Designing a minibinder against a bacterial thioesterase domain-containing protein

This site on a bacterial thioesterase domain-containing protein mixes small hydrophobic side chains with acidic and basic ones across a stretch of strands and loops. A binder has to cover the nonpolar parts without stripping water from charges it cannot pair with. All structures and binding outcomes described here are computed, and none has been measured.

The target sequence is MKLDEILTAAARAPLNNGALQQLNEATAGLDAALGIRYLHVAHGRVRTALHVASHHLQPAGLVNGGVYCALAESTASLAGMVAAGGPVVGINNDTDFISAVKAGVIEAEATPIQLGRRTQLWQVEMHHRDKLVARTTLRTMPVN

The starting design, a helical minibinder of 73 residues, is SREAGIALVRQYVEDEKEVIAIIRRNGPDSRSSPTLKQMKRDIKEKADQAAAELGDAEEQRLNREFGKEVFAQ

Here is the predicted structure of the unmutated complex.
Amino acid sequence: MKLDEILTAAARAPLNNGALQQLNEATAGLDAALGIRYLHVAHGRVRTALHVASHHLQPAGLVNGGVYCALAESTASLAGMVAAGGPVVGINNDTDFISAVKAGVIEAEATPIQLGRRTQLWQVEMHHRDKLVARTTLRTMPVN
Amino acid sequence: SREAGIALVRQYVEDEKEVIAIIRRNGPDSRSSPTLKQMKRDIKEKADQAAAELGDAEEQRLNREFGKEVFAQ
């Protein structure tokens, strides 16, 4: 599936389940390695999840803080691309780790704080069993 | 019993996958849905009961183990 087709579709209406499946099948790199799945992709709202596995854990048995950073980065970057109609880069990821997680599913949701001409600012809230466990502010920049 | 604890983990890991499936089908407000809220409460209750039967560490380990197959792409 081509990126521009995904972005155009998501700007018009939330991606349907078939498009979400194609997006998830096309994931590669860090997203695939971490098992990040896209659950909802629309203008101004992207939701993802991952199921905690042993390779997400730091040596003391907690989900590594870097996993939250990566989950938030992917979630808000796709939201930024939908809003910009093209590729973006993350230029700052400020993540707060609020509560530890050792198992189960972590859900993330990106929503806009500010959509400017030169940069975009996203909030990503991450929940485990409906409790907030991490929160990110991600600044993205369209790269046209 | 230990067997009962293991069965609870198997059940709620499948429920975790179903929550994700419902979110994909129902769109942007699915997290606030009363049905999803109840499912997530039920998952937490099963996890707590499984931990009571197995201990926290074993319950968590089994969630991660069963999840590898349940969440396989």
């Amino acid at each position: 599936m081509k990126l521009d087709e995904i972005l155009t579709a998501a700007a018009r209406a939330p991606l349907n389940n078939g498009a979400l499946q194609q997006l998830n099948e096309a994931t590669a790199g860090l997203d695939a390695a971490l098992g990040i799945r896209y659950l909802h992709v629309a203008h101004g709202r992207v939701r993802t999840a991952l199921h905690v596995a042993s390779h997400h854990l730091q040596p003391a048995g907690l989900v590594n803080g870097g996993v939250y950073c990566a989950l938030a980065e992917s979630t808000a970057s796709l939201a930024g691309m939908v809003a910009a109609g093209g590729p973006v880069v993350g230029i700052n990821n400020d993540t707060d780790f609020i509560s530890a997680v050792k198992a189960g599913v972590i859900e993330a949701e990106a929503t806009p704080i500010q959509l400017g001409r030169r940069t975009q600012l996203w909030q990503v809230e991450m929940h485990h069993r409906d409790k907030l466990v991490a929160r990110t502010t991600l600044r993205t920049m369209p790269v046209n | 019993s230990r067997e009962a604890g293991i069965a609870l983990v198997r059940q709620y890991v499948e429920d975790e996958k179903e929550v994700i499936a419902i979110i994909r089908r129902n769109g942007p407000d699915s997290r606030s849905s009363p049905t999803l809220k109840q499912m997530k409460r039920d998952i937490k209750e099963k996890a707590d009961q499984a931990a009571a039967e197995l201990g926290d560490a074993e319950e968590q380990r089994l969630n991660r183990e069963f999840g590898k197959e349940v969440f396989a792409q």

Each variant is made from the baseline, meaning the best design so far, and compared with it. Mutations are always in the binder.

The first variant combines Q60D and R64M in helix 4. Q60 rests against target K102 and A103, while R64 lies across target V52, A53, L57 and A103 and hydrogen-bonds to the K102 backbone. It ranks far worse, with no reliable placement on the target. Shortening one side chain and removing the other's hydrogen-bond donors may loosen the hold on these loops.

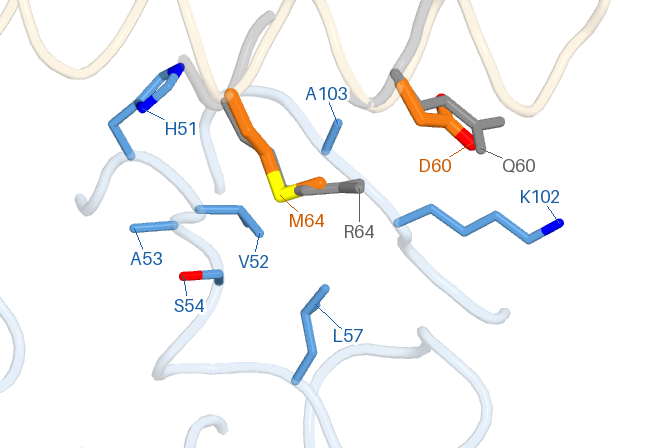
Q60D and R64M near target V52, L57, K102 and A103, with old side chains gray, new ones orange and target residues blue. Only one of the repeated predictions is pictured each time, with dashes for its possible hydrogen bonds; the discussion ignores those that don't recur across predictions.

Next come S30E in helix 2 and F71Q in helix 4. S30 hydrogen-bonds to target R47, and F71 sits against target H51 and V105. The modelled interface deteriorates sharply. E30 finds no lasting partner and Q71 only grazes the target, although binder P28 and R31 gain packing against target R47. Losing the ring, the hydrogen bond or both could be responsible.

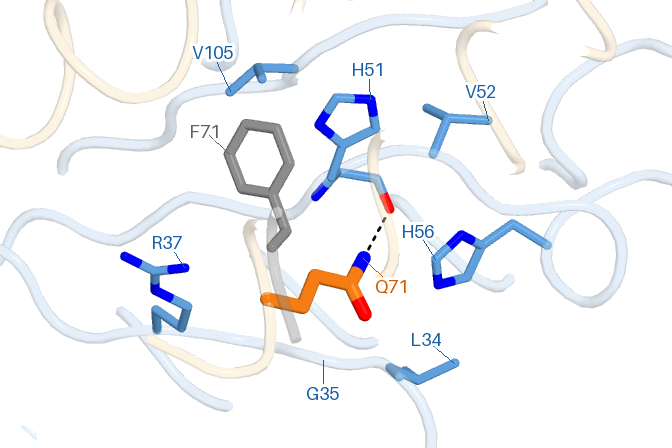
F71Q with target G35, R37, H51 and V105.

P28V and R64V change a helix 2 proline, which touches target H40 and R45 and makes backbone hydrogen bonds to R45 and R47, along with the arginine spanning the target's loops. This is a much poorer predicted binder. It docks differently, and neither valine keeps steady contact, suggesting that one or both original residues help set the orientation.

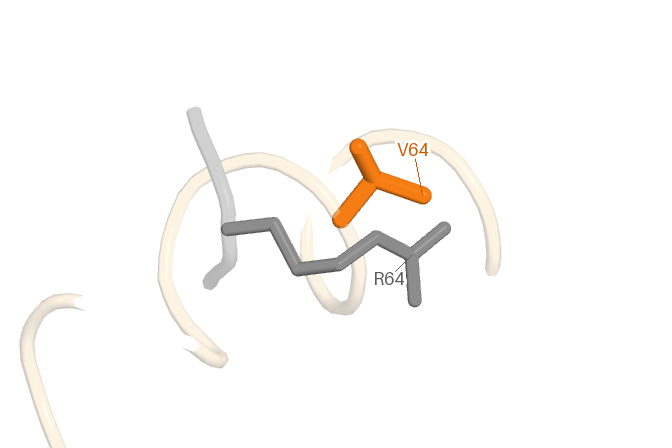
R64V, with the old binder laid onto the new pose and no target residue close enough to draw.

E16M replaces a helix 1 glutamate that lies against target V105 and forms a salt bridge with target R129. The variant ranks far worse, and no dependable binding mode emerges. Methionine could supply nonpolar contact but cannot pair with arginine, which likely matters more.

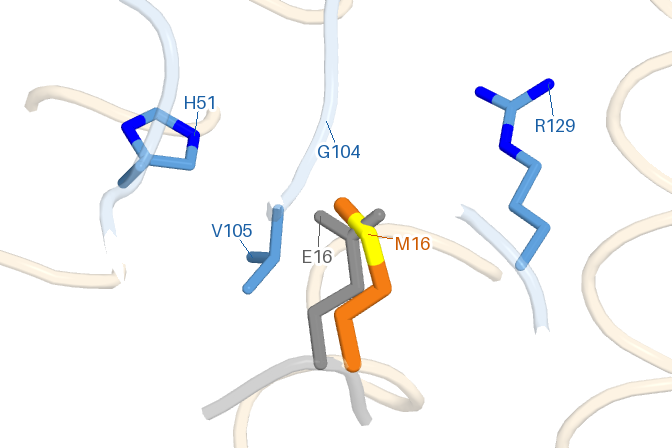
E16M beside target H51, V105 and R129.

E16Q swaps that same partner of target V105 and R129 for its amide. Predicted binding is much poorer, and the placement is again uncertain. Glutamine keeps roughly the same shape and can still hydrogen-bond, so the negative charge itself appears important.

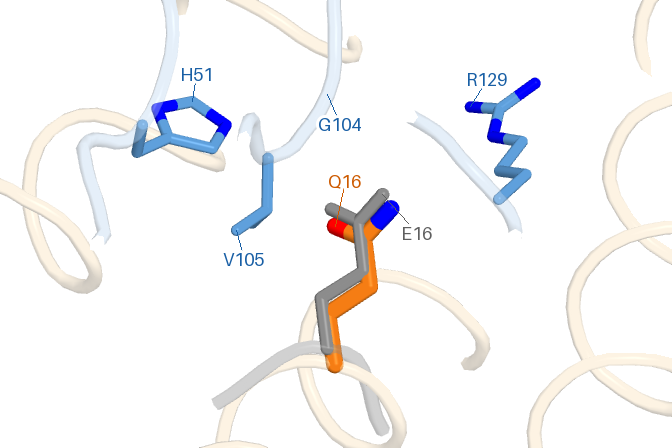
E16Q laid onto the earlier design's pose, near target V105 and R129.

R31P in helix 2 is paired with F71Y. R31 forms a salt bridge with target E109 and a hydrogen bond with H127, while F71 contacts target H51 and V105. The pair ranks worse. P31 has no consistent contact, and Y71 keeps target H51 and adds a backbone hydrogen bond to R37 but leaves V105. That lost packing may matter, or proline may disturb its helix.

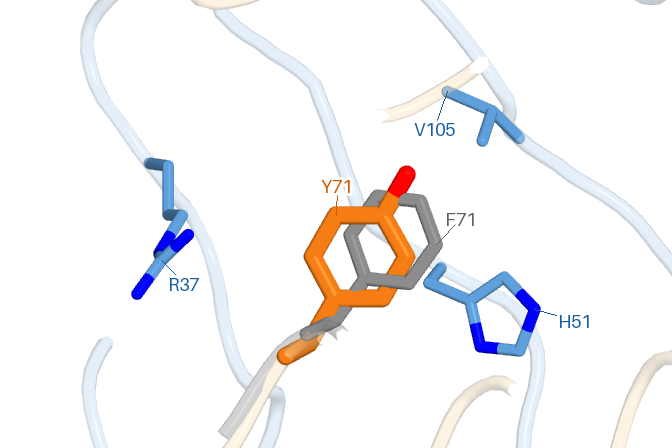
F71Y among target R37, H51 and V105.

R24K and R31V come next. In helix 1, R24 touches target L39 and hydrogen-bonds to N17, close to the target's positively charged R37; binder R31 engages target E109 and H127. The modelled interface improves, and both mutations join the baseline. K24 keeps only the contact with target L39, and V31 settles against target R47. Less repulsion near target R37 or the new nonpolar contact could explain the gain, but neither mutation is tested alone.

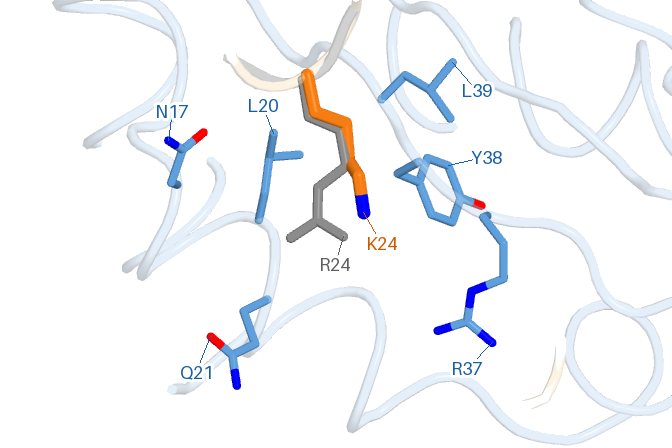
R24K with target N17, R37 and L39.

N63E alters a helix 4 asparagine that touches target A103 and hydrogen-bonds to H51 and the G104 backbone. The result is a far poorer predicted binder. E63 keeps these contacts, though binder R64 loses target V52, so the contacts hardly explain so large a drop. Partly burying a charge may be the cost.

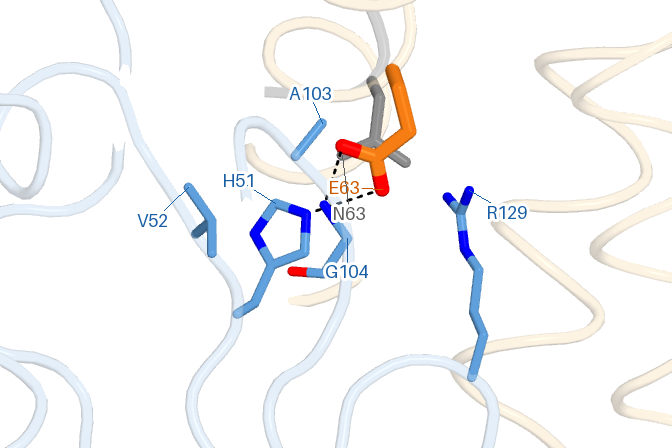
N63E near target H51, V52, A103 and G104.

E16G with N63D changes both the partner of target R129 and the asparagine bonded to target H51 and G104. It ranks far worse and cannot be placed with confidence. Glycine removes the salt bridge and aspartate again puts an acid at position 63, so either could contribute.

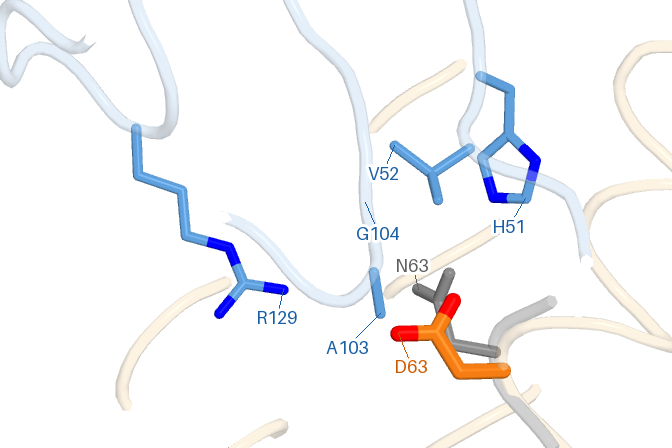
N63D laid onto the earlier design's pose, beside target H51, A103 and G104.

P28T and F71E replace the rings lying against target H40 and R45, and target H51 and V105, respectively. The modelled interface deteriorates greatly. T28 hydrogen-bonds to target H40, E71 retains only target H51, and binder D29 loses its salt bridge to target R45. Polar groups seem to be poor substitutes for ring packing at one or both sites.

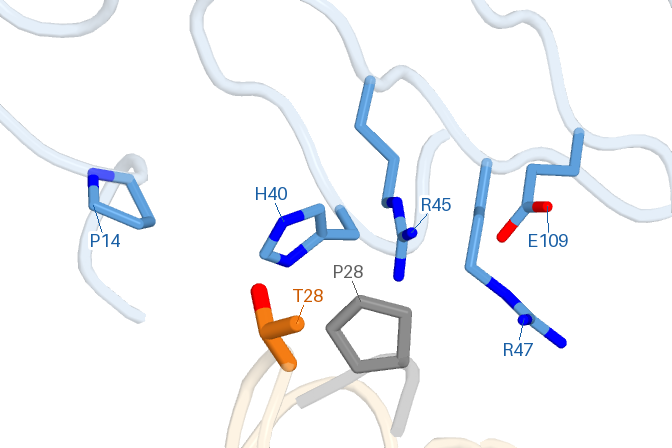
P28T with target H40, R45 and R47.

D29W and N63Y put aromatics in place of the helix 2 aspartate paired with target R45 and the asparagine bonded to target H51 and G104. This variant is a much poorer predicted binder, with no convincing docked arrangement. The rings may be too bulky, and they also displace specific polar interactions.

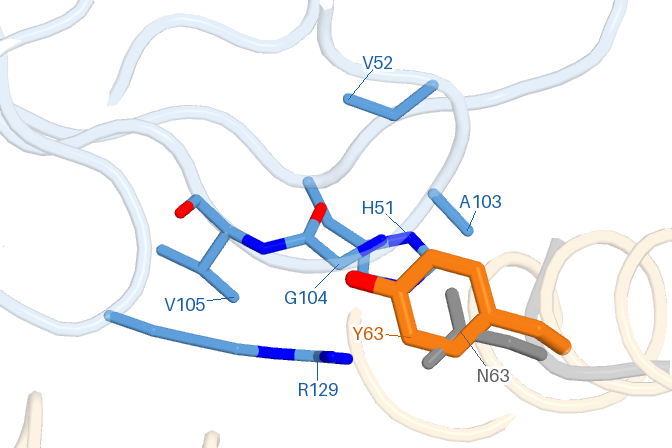
N63Y laid onto the earlier design's pose, near target H51, A103 and G104.

I23K changes a helix 1 isoleucine that leans on target L39. It ranks far worse, leaving the binder's position unresolved. A charged amine is probably a poor cover for leucine, and nearby target R47 may repel it.

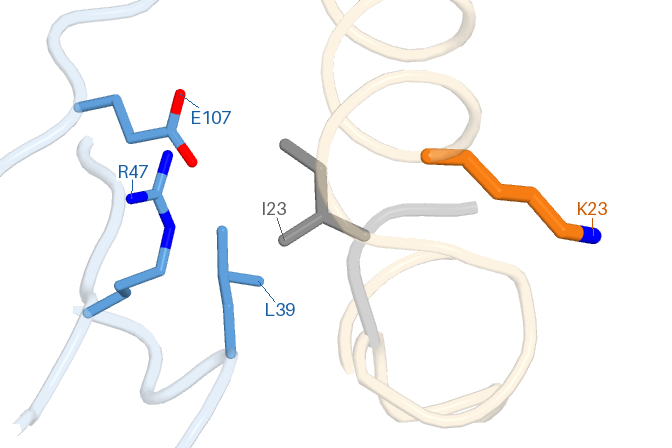
I23K beside target L39, R47 and E107.

K40Y, in helix 3, replaces a lysine that forms salt bridges with target E107 and D130. This is a better predicted binder, and the mutation is carried forward. Y40 hydrogen-bonds to target E107 and lies against E107, R129 and D130. Elsewhere, binder Y12 gains a hydrogen bond to target R129, binder I20 meets target A49, and binder K37 meets target D130. Tyrosine plausibly works by offering a broad packing surface while keeping a polar tip for the acid.

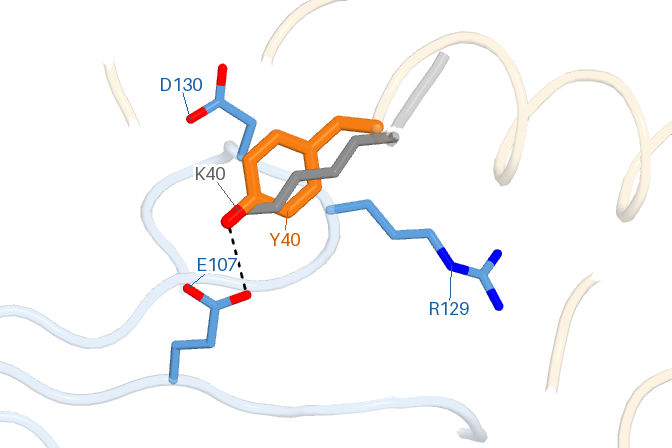
K40Y with target E107, R129 and D130.

On this baseline, E16D and N63L shorten the acid paired with target R129 and remove the amide bonded to target H51 and G104. The variant ranks worse. The binder adopts another orientation, in which neither new residue holds a steady contact. Aspartate may lack the reach, or leucine's inability to form side-chain hydrogen bonds may be the problem.

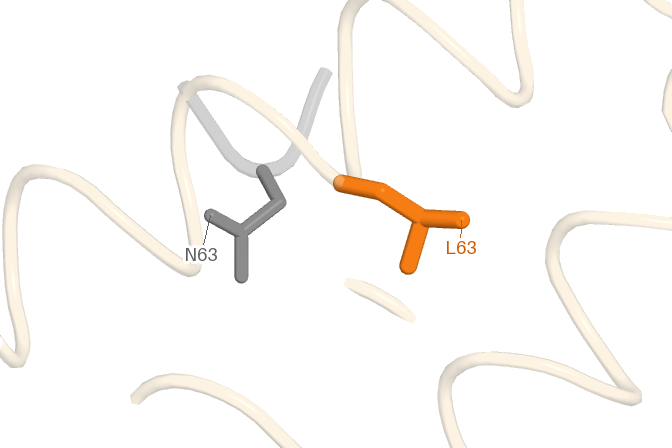
N63L, with the old binder laid onto the new pose and no target residue near enough to show.

Y12W exchanges the helix 1 tyrosine that now hydrogen-bonds to target R129. The modelled interface deteriorates severely, and no trustworthy pose remains. Tryptophan lacks the hydroxyl and is larger, so it may both lose the bond and crowd its neighbours.

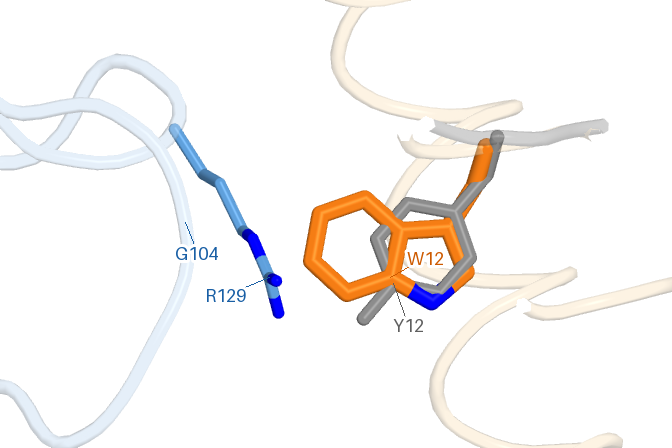
Y12W laid onto the earlier design's pose, near target G104 and R129.

E16M is then tried with Y40 present, again replacing the glutamate that contacts target V105 and R129. It ranks far worse and has no well-defined placement. The added contacts around target R129 apparently cannot stand in for the salt bridge.

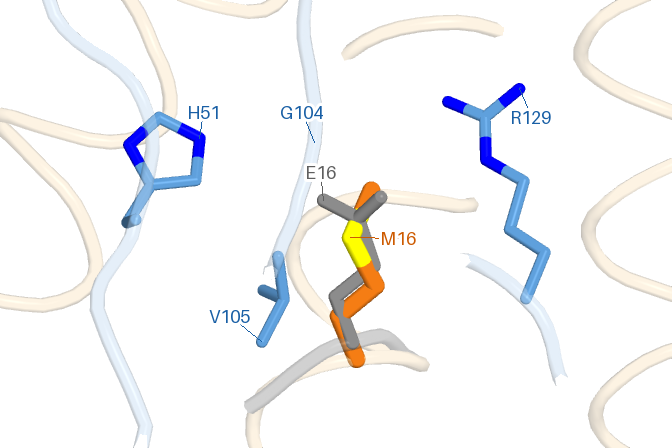
E16M laid onto the earlier design's pose, beside target V105 and R129.

The best design overall carries R24K, R31V and K40Y. It ranks better than the start, and its interface is predicted with confidence.

Its sequence is SREAGIALVRQYVEDEKEVIAIIKRNGPDSVSSPTLKQMYRDIKEKADQAAAELGDAEEQRLNREFGKEVFAQ

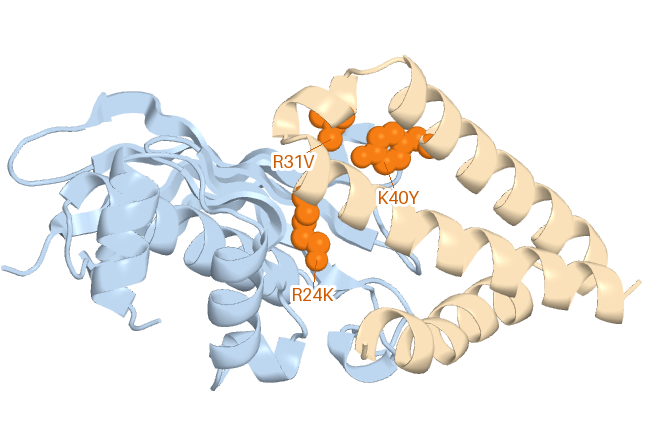
The whole final complex, with the target pale blue, the binder pale orange and side chains that differ from the start as orange spheres.

For this target, the predictions favor surrounding its R129 with a glutamate at binder position 16, tyrosines at 12 and 40, and packing from I43, while binder K37 pairs with target D130. They also favor hydrophobic cover for target L39, A49 and V105, supplied by binder I20, I23 and F71. At the target's loops, the preferred arrangement is a neutral, hydrogen-bonding N63 alongside Q60 and the long R64. In helix 2, binder P28 and D29 address target H40 and R45, and a small hydrophobe at 31 rests on target R47, favored together with lysine at 24.

The clearest things to avoid, each shown by a single mutation, are neutralizing binder position 16, putting lysine at 23, making 63 acidic and enlarging 12 to tryptophan. The preferences at 24, 28, 29, 31, 60, 64 and 71 rest on paired mutations and are less certain. Salt bridges are best judged individually: the predictions allow those at binder positions 31 and 40 to be traded for packing, but consistently favor keeping the one to target R129.